The target is the UPF0237 protein N3C_1854.

Target sequence: MRAVITVIGKDKKGIIASVSSELSNCNINILDISQTILQEYFTMIMLVDLKEMNVNFDELIARLEAKGKELEVSIKAQHEDIFNSMHEI

Starting nanobody (VHH), numbered sequentially along the chain: QLQLVESGGGLVQAGGSMRLSCAASGFFFFIVAGWHRQAPGKQRELVAKIFILRTLLDDSVKGRFTISRDNTKNTVYLQMNSLKVEDTAVYYCAARILGLEDYPPYWGQGTQVTVSS

A model of the two together, with the target as the first chain:
């Protein structure tokens, strides 16, 4: 079971470290990352493996939203299949 | 205003190679991007798409086409090798943008690829 994590907001120190630490605390493995800075905006998309996650998905969302408020960035999580169906081209 | 602009199309002989580029105007991060094609009298079909580093290719082009992205240039590439007459079509770039997920996909105007025998 996999999920997609999206992060967007004004760039500042420690975004990757904070998000990655929170995922590690949830026992989530990061499979893939695409990240860049566009006109001072931090943008990142991650594919993650939830197989050994130690919280439920609703709690993962709540933790990431709390981290997003702390960092003043938007952090969203969606199951991979839901992400794909909502983001078809 | 966000626009997707395709380039690199044209005339090529069968067996040849061609690279299509699709660039976004402005500074926008693709969450997913890809290429559709439409041959005369046929329906538009997905050829390739890329999400992060994961790709999906239509079976008819596997082994011949490669899709890649350069996030620092807001550009997606379609490398087309071993081209066949059947690959003749208008190729359209399509993408969804991070932060604009509520919008429909953005589409380019299309670029003609013609493969002569």
């Amino acid at each position: 079971m996999r999920a997609v994590i999206t992060v967007i907001g004004k760039d500042k120190k420690g975004i990757i470290a904070s998000v990655s630490s929170e995922l590690s605390n949830c026992n989530i493995n990061i499979l893939d990352i695409s990240q860049t800075i566009l006109q001072e905006y931090f943008t990142m998309i991650m594919l993650v493996d939830l197989k050994e996650m130690n919280v439920n998905f609703d709690e993962l969302i709540a933790r990431l939203e709390a981290k997003g408020k702390e960092l003043e960035v938007s952090i969203k999580a969606q199951h991979e299949d839901i992400f794909n169906s909502m983001h078809e081209i | 205003q966000l626009q997707l602009v395709e380039s690199g199309g044209g005339l090529v002989q069968a067996g040849g190679s061609m690279r299509l580029s699709c660039a976004a105007s402005g500074f926008f991060f693709f969450i997913v991007a890809g290429w559709h094609r439409q041959a005369p009298g046929k329906q538009r079909e997905l050829v390739a798409k890329i999400f992060i580093l994961r790709t999906l290719l239509d079976d008819s082009v596997k082994g011949r086409f490669t899709i890649s992205r350069d996030n620092t240039k807001n550009t997606v590439y379609l490398q087309m090798n071993s081209l066949k007459v059947e690959d003749t079509a208008v190729y359209y770039c399509a993408a969804r943008i991070l932060g604009l997920e509520d919008y429909p996909p953005y589409w380019g105007q299309g670029t003609q690829v013609t493969v002569s025998s």

All structures and binding outcomes here are predictions, with no affinity measurements behind them.

## Variant 1: positions 32 and 53

The edits to the starting binder are V32->R/L53->S. In CDR1, V32 rests against target H87 and I89; in CDR2, L53 lies against target D32.

Computed binding goes up sharply, and this variant becomes the current lead. R32 forms a salt bridge with target E80 and touches target I89, hydrogen bonding to its backbone. S53 makes backbone and side-chain hydrogen bonds with target D32, and the pose shifts. Both edits put polar groups beside acidic target residues, which probably helps, although their contributions cannot be separated.

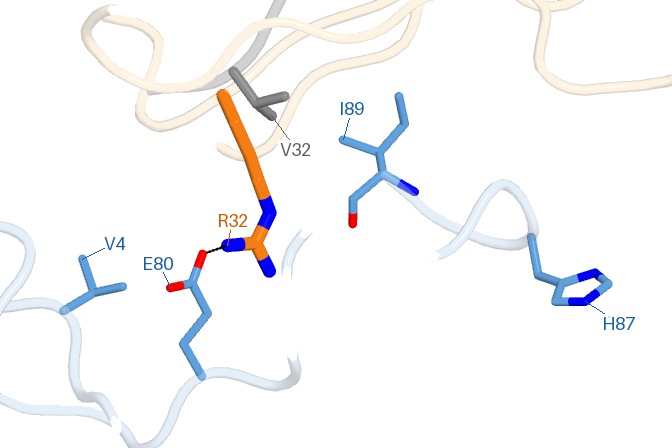
V32->R beside target V4, E80, H87 and I89, with the old side chain gray, the new one orange and target residues blue. In every panel, a dashed line is a polar contact in that particular model; the description keeps to bonds found in a majority of the models.

## Variant 2: positions 27 and 95

Next comes F27->N/A95->I. F27 in CDR1 contacts target Q39, while A95 in CDR3 only grazes target I89.

The pair is expected to reduce affinity greatly and is dropped. N27 adds a hydrogen bond to target Q39 and I95 remains marginal, but binder F51 loses target I45 and L47. New polar contacts may be poor compensation for lost hydrophobic packing.

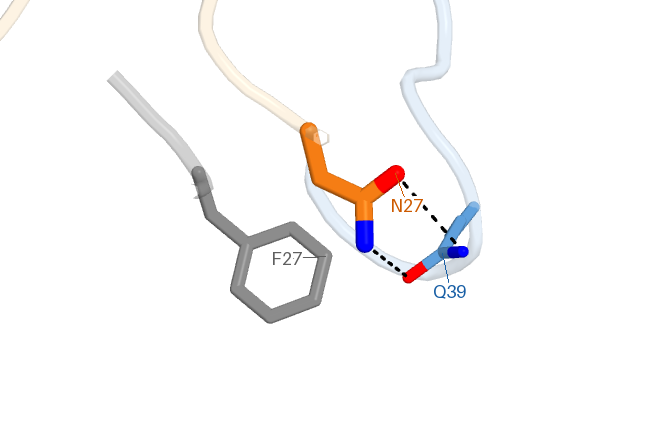
F27->N beside target Q39.

## Variant 3: position 99

G99->T adds a side chain at a CDR3 position that has no lasting contact with the target.

The variant is inferior by the score, so glycine stays. T99 just brushes target I8, the pose shifts, and binder K49 loses its hydrogen bonds to the target backbone at S85 and E88. A branched residue may restrict a loop shape that glycine allows.

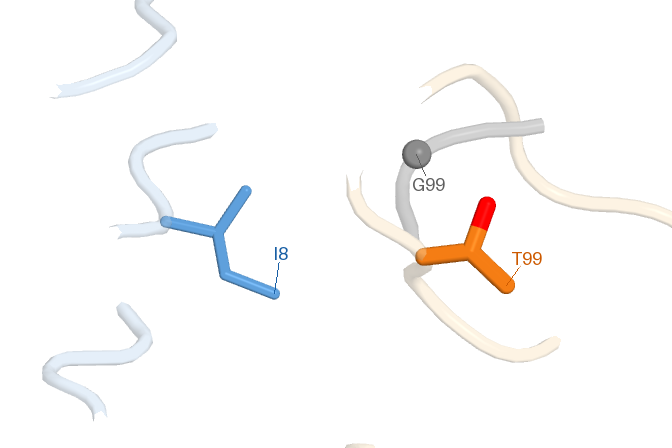
G99->T beside target I8.

## Variant 4: positions 32 and 95

R32->V/A95->L restores the original valine and enlarges the alanine. In the current lead, R32 engages target E80 and I89, and A95 lightly touches target I89.

Computed binding falls steeply, and neither edit is kept. The salt bridge and backbone hydrogen bond of R32 disappear, and both new residues only skim target I89 in a shifted pose. Losing arginine is a plausible cost, but so is added bulk at 95.

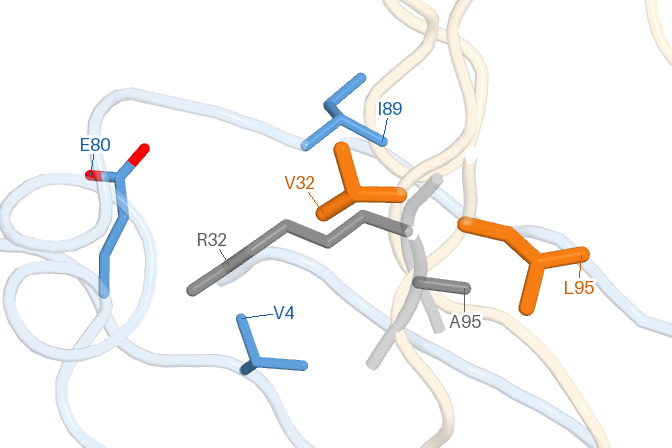
R32->V/A95->L with target V4, E80 and I89.

## Variant 5: position 95

A95->I is now made alone, replacing the alanine at the edge of target I89.

This edit is expected to reduce affinity severely, and the current lead stands. No reliable pose emerges, so there are no new contacts to interpret. All three variants that enlarge position 95 fare badly, suggesting limited room at the base of CDR3. This edit could also account for variant 2 without any harm from N27.

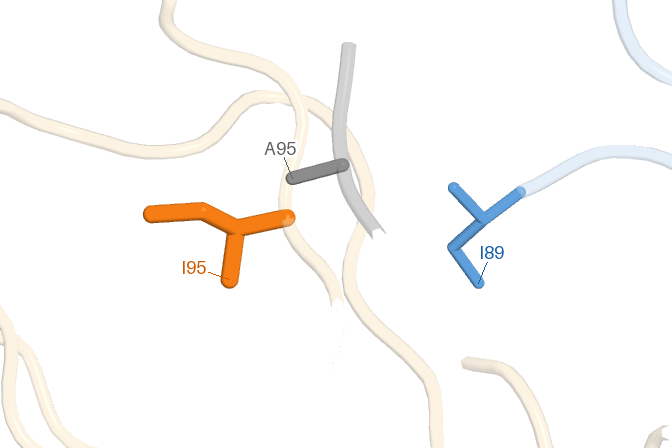
A95->I near target I89.

## Variant 6: positions 97 and 105

I97->L/P105->H changes two CDR3 residues, neither in steady contact with the target.

The result is superior by the score and becomes the current lead. L97 still has no steady contact, and H105 merely grazes target H87. The pose shifts, bringing binder F27 onto target Y41, binder F29 onto target S34 and binder I31 onto target F83. The benefit is probably indirect, through loop shape, and cannot be assigned to either edit.

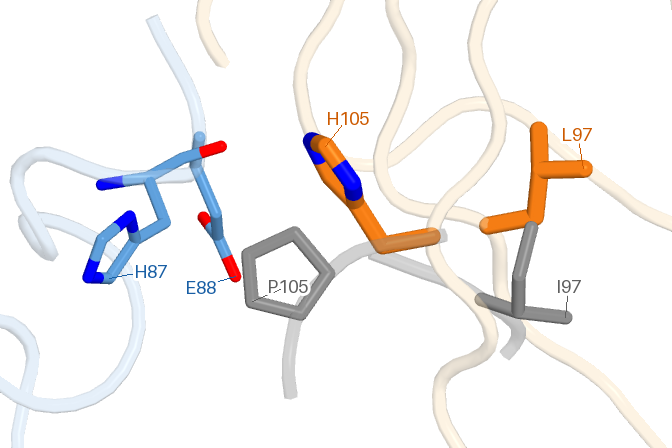
I97->L/P105->H with target H87 and E88.

## Variant 7: positions 28 and 103

The edits are F28->L/Y103->N. F28 in CDR1 brushes target L38. Y103 in CDR3 hydrogen bonds to target T6 and lies against target T6, Q78 and F83.

Computed binding goes down a long way, and the pair is discarded. The binder can no longer be placed with confidence. Loss of Y103 seems the likelier cause, since asparagine lacks its reach and aromatic surface, but this variant does not isolate it.

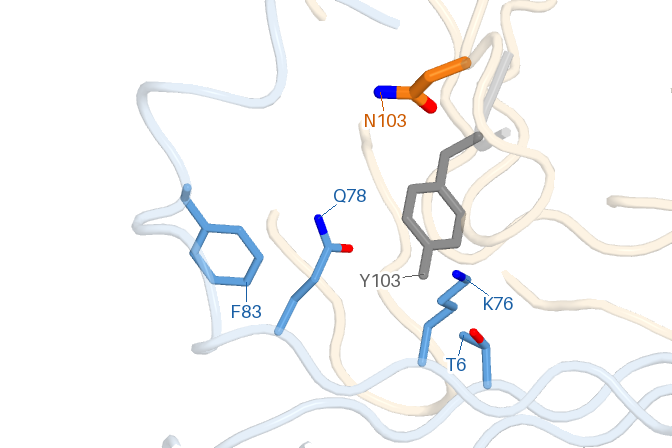
Y103->N with target T6, K76, Q78 and F83.

## Variant 8: positions 96 and 100

R96->K/L100->R alters CDR3, where R96 leans on target F83 and L100 on target I8 and Y41.

By the score, this variant is far inferior to the current lead. K96 retains the contact with target F83, whereas R100 finds no steady partner. A charged group probably suits the nonpolar patch poorly, though the lysine may also contribute.

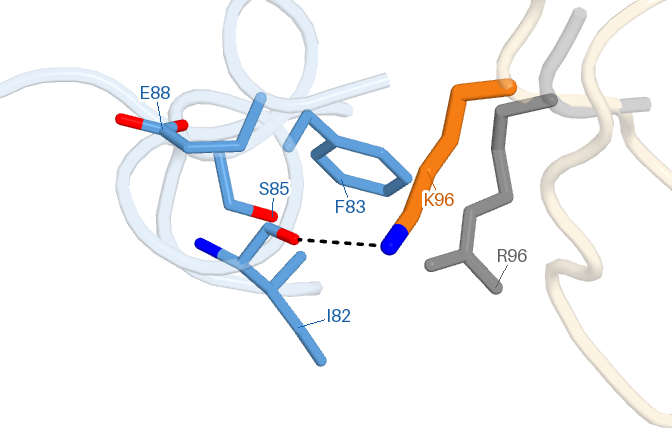
R96->K with target I82, F83, S85 and E88.

## Variant 9: position 51

F51->L removes a CDR2 ring that sits against target V4, L47 and E80.

The edit is expected to reduce affinity substantially, so phenylalanine remains. Of those partners, L51 keeps only target E80, and binder Y103 also loses target F83. Hydrophobicity alone seems insufficient here: the ring's size and flat shape probably let it reach both aliphatic target residues.

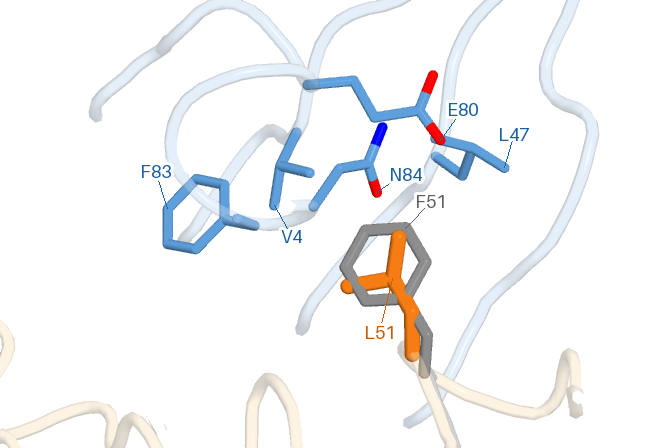
F51->L among target V4, L47, E80, F83 and N84.

## Variant 10: positions 51 and 100

F51->M/L100->V replaces the same ring, again on target V4, L47 and E80, and shortens the leucine on target I8 and Y41.

Computed binding drops heavily, and both edits are set aside. M51 makes only glancing contact with target V4, D32 and E80, as does V100 with target I8. Both sites stay nonpolar but appear underfilled, in line with variant 9.

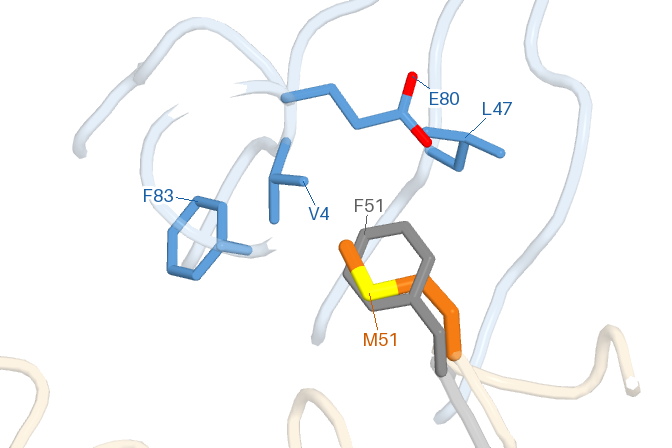
F51->M among target V4, L47, E80 and F83.

## Variant 11: positions 27 and 103

F27->Y/Y103->W exchanges one aromatic for another at two sites. F27 contacts target L38 and Y41; Y103 covers target T6, Q78 and F83, with a hydrogen bond to the threonine.

The variant is markedly inferior by the score and is not retained. The binder adopts a different pose, with Y27 hydrogen bonded to target S34 and W103 against target I8 and L38. One or both larger side chains may not fit the previous arrangement, however conservative the edits look.

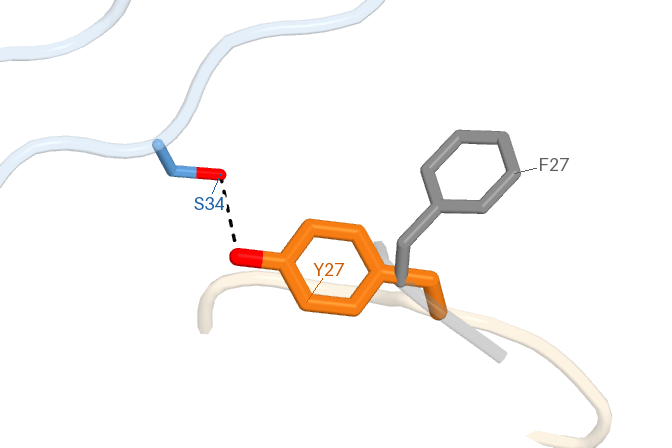
F27->Y beside target S34, with the old binder laid onto the new pose.

## Variant 12: positions 52 and 53

I52->L/S53->L changes neighbors in CDR2. I52 spans target D32, I33, S34, I45 and L47, while S53 hydrogen bonds to target D32.

Together they are expected to reduce affinity strongly, leaving the current lead in place. L52 loses target I33. L53 keeps the backbone hydrogen bond to target D32 but cannot supply the side-chain one. As in variant 1, a hydroxyl seems to suit this carboxylate better than a hydrocarbon, although the changed branching at 52 may matter too.

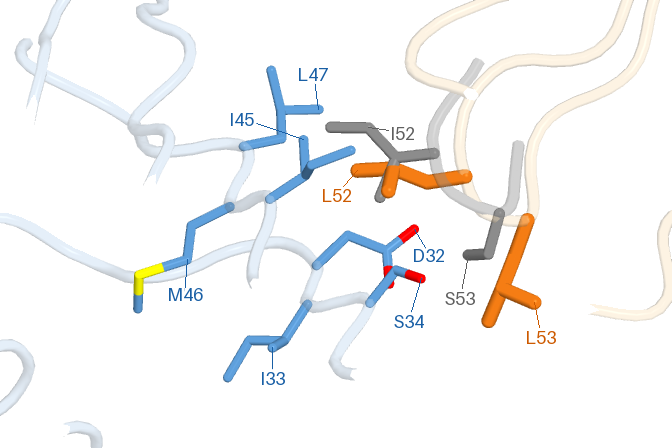
I52->L/S53->L with target D32, I33, S34, I45, M46 and L47.

## Variant 13: position 29

F29->T shrinks a CDR1 residue that spreads across target S34, Q35, T36, L38, T43 and I45.

Computed binding is essentially unchanged, and the current lead keeps F29. T29 touches only target T43. The contacts do not explain this tolerance, a reminder that a broad footprint need not mean a large contribution.

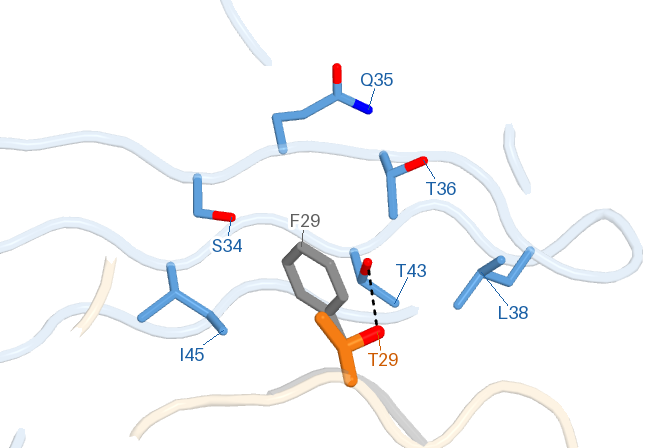
F29->T with target S34, Q35, T36, L38, T43 and I45.

## Variant 14: positions 30 and 31

In F30->M/I31->L, both edits fall in CDR1. F30 skims target I45, and I31 sits against target I45 and F83.

This pair proves far inferior by the score and is dropped. In a different pose, M30 has no steady contact and L31 only grazes target I45. The original residues may help shape CDR1 as well as pack against the target.

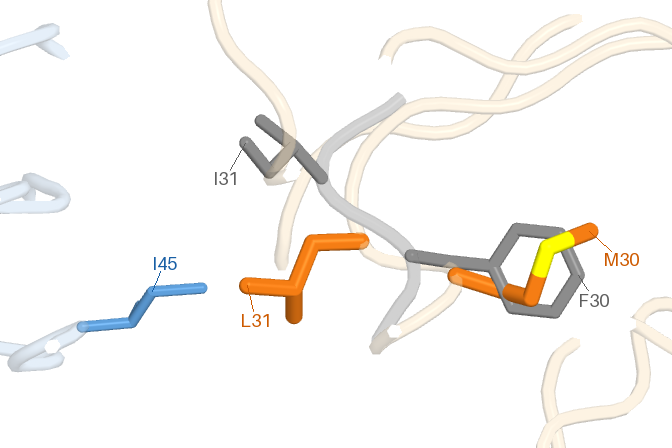
F30->M/I31->L near target I45, with the old binder laid onto the new pose.

## Variant 15: positions 27 and 98

The edits are F27->M/L98->H. F27 rests on target L38 and Y41, and L98 in CDR3 on target T6, I8 and I45.

Computed binding goes down, so neither is carried forward. M27 contacts target I8 and Y41, while H98 keeps target T6 and I45 but loses I8. Binder F29 also gives up part of its footprint. A polar ring may suit this largely aliphatic patch less well than leucine, though methionine could share the blame.

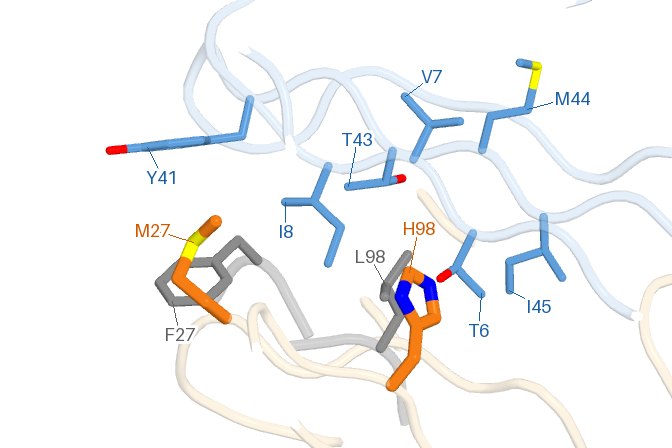
F27->M/L98->H with target T6, I8, Y41, T43, I45 and their neighbors.

## Variant 16: position 28

F28->G removes a CDR1 side chain that makes only slight contact with target L38.

The edit is expected to enhance affinity and gives the new current lead. G28 remains marginal to target L38, while binder R32 gains packing against target I89. Local contacts offer little explanation; glycine may let the loop relax once a little-used ring is gone.

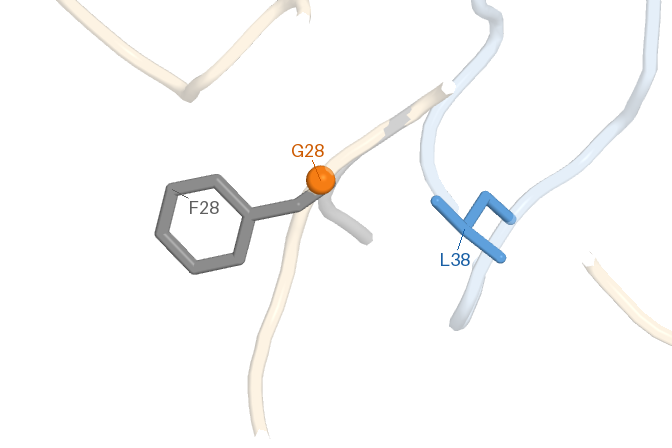
F28->G near target L38.

## Variant 17: position 98

L98->Y puts an aromatic ring where leucine meets target T6, I8 and I45.

Computed binding declines sharply, and leucine stays. Y98 keeps target T6 and I8 and hydrogen bonds to target S74, but loses target I45 as the pose shifts. With variant 15, this suggests that an aliphatic side chain fits better than a ring bearing polar atoms.

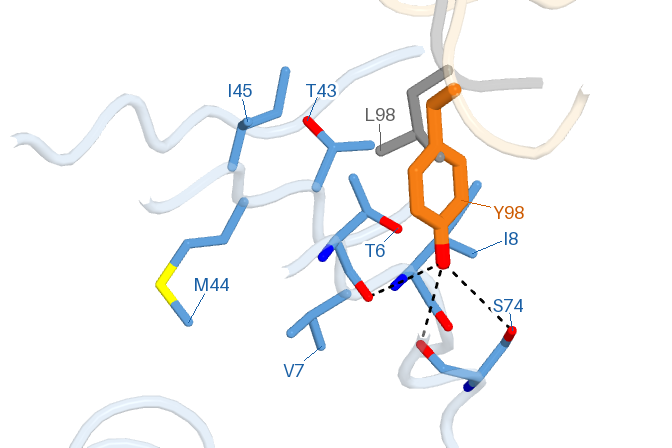
L98->Y with target T6, I8, T43, I45, S74 and their neighbors.

## The resulting design and its lessons

The overall best is variant 16, which carries F28->G/V32->R/L53->S/I97->L/P105->H. It is far superior to the start by the score, and its interface is predicted with confidence.

Final sequence: QLQLVESGGGLVQAGGSMRLSCAASGFGFFIRAGWHRQAPGKQRELVAKIFISRTLLDDSVKGRFTISRDNTKNTVYLQMNSLKVEDTAVYYCAARLLGLEDYPHYWGQGTQVTVSS

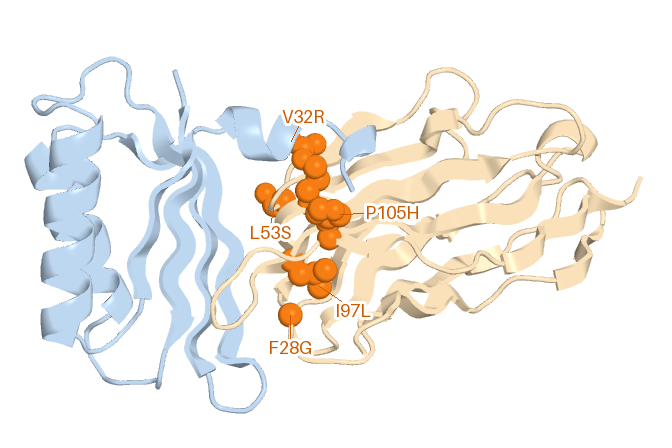
The whole final complex, with the target pale blue, the binder pale orange and side chains that differ from the start as orange spheres.

The predictions favor closely fitted hydrophobic side chains on the target's strands. In CDR2, that means the F51 ring on target V4 and L47, with I52 reaching target I33 and I45. In CDR3, L98 and L100 gather around target I8, while Y103 hydrogen bonds to target T6 and contacts target F83. CDR1 adds F27 on target L38 and Y41, and I31 on target I45 and F83. Single edits support F51 and L98; the other preferences rest on paired edits.

Polar residues are favored at binder positions 53 and 32. Serine hydrogen bonds to target D32, and arginine engages the target's C-terminal region. In the final model R32 bonds to the backbone of target F83 and touches target I89, so its earlier salt bridge may be dispensable.

The predictions also favor small residues at binder positions 28, 95 and 99, along with the L97/H105 pair, while position 29 tolerates threonine. They argue against enlarging A95, replacing the F51 ring with leucine or methionine, or putting a polar ring at 98, and less directly against a charge at 100. A new hydrogen bond is generally a poor trade here when it costs established hydrophobic packing.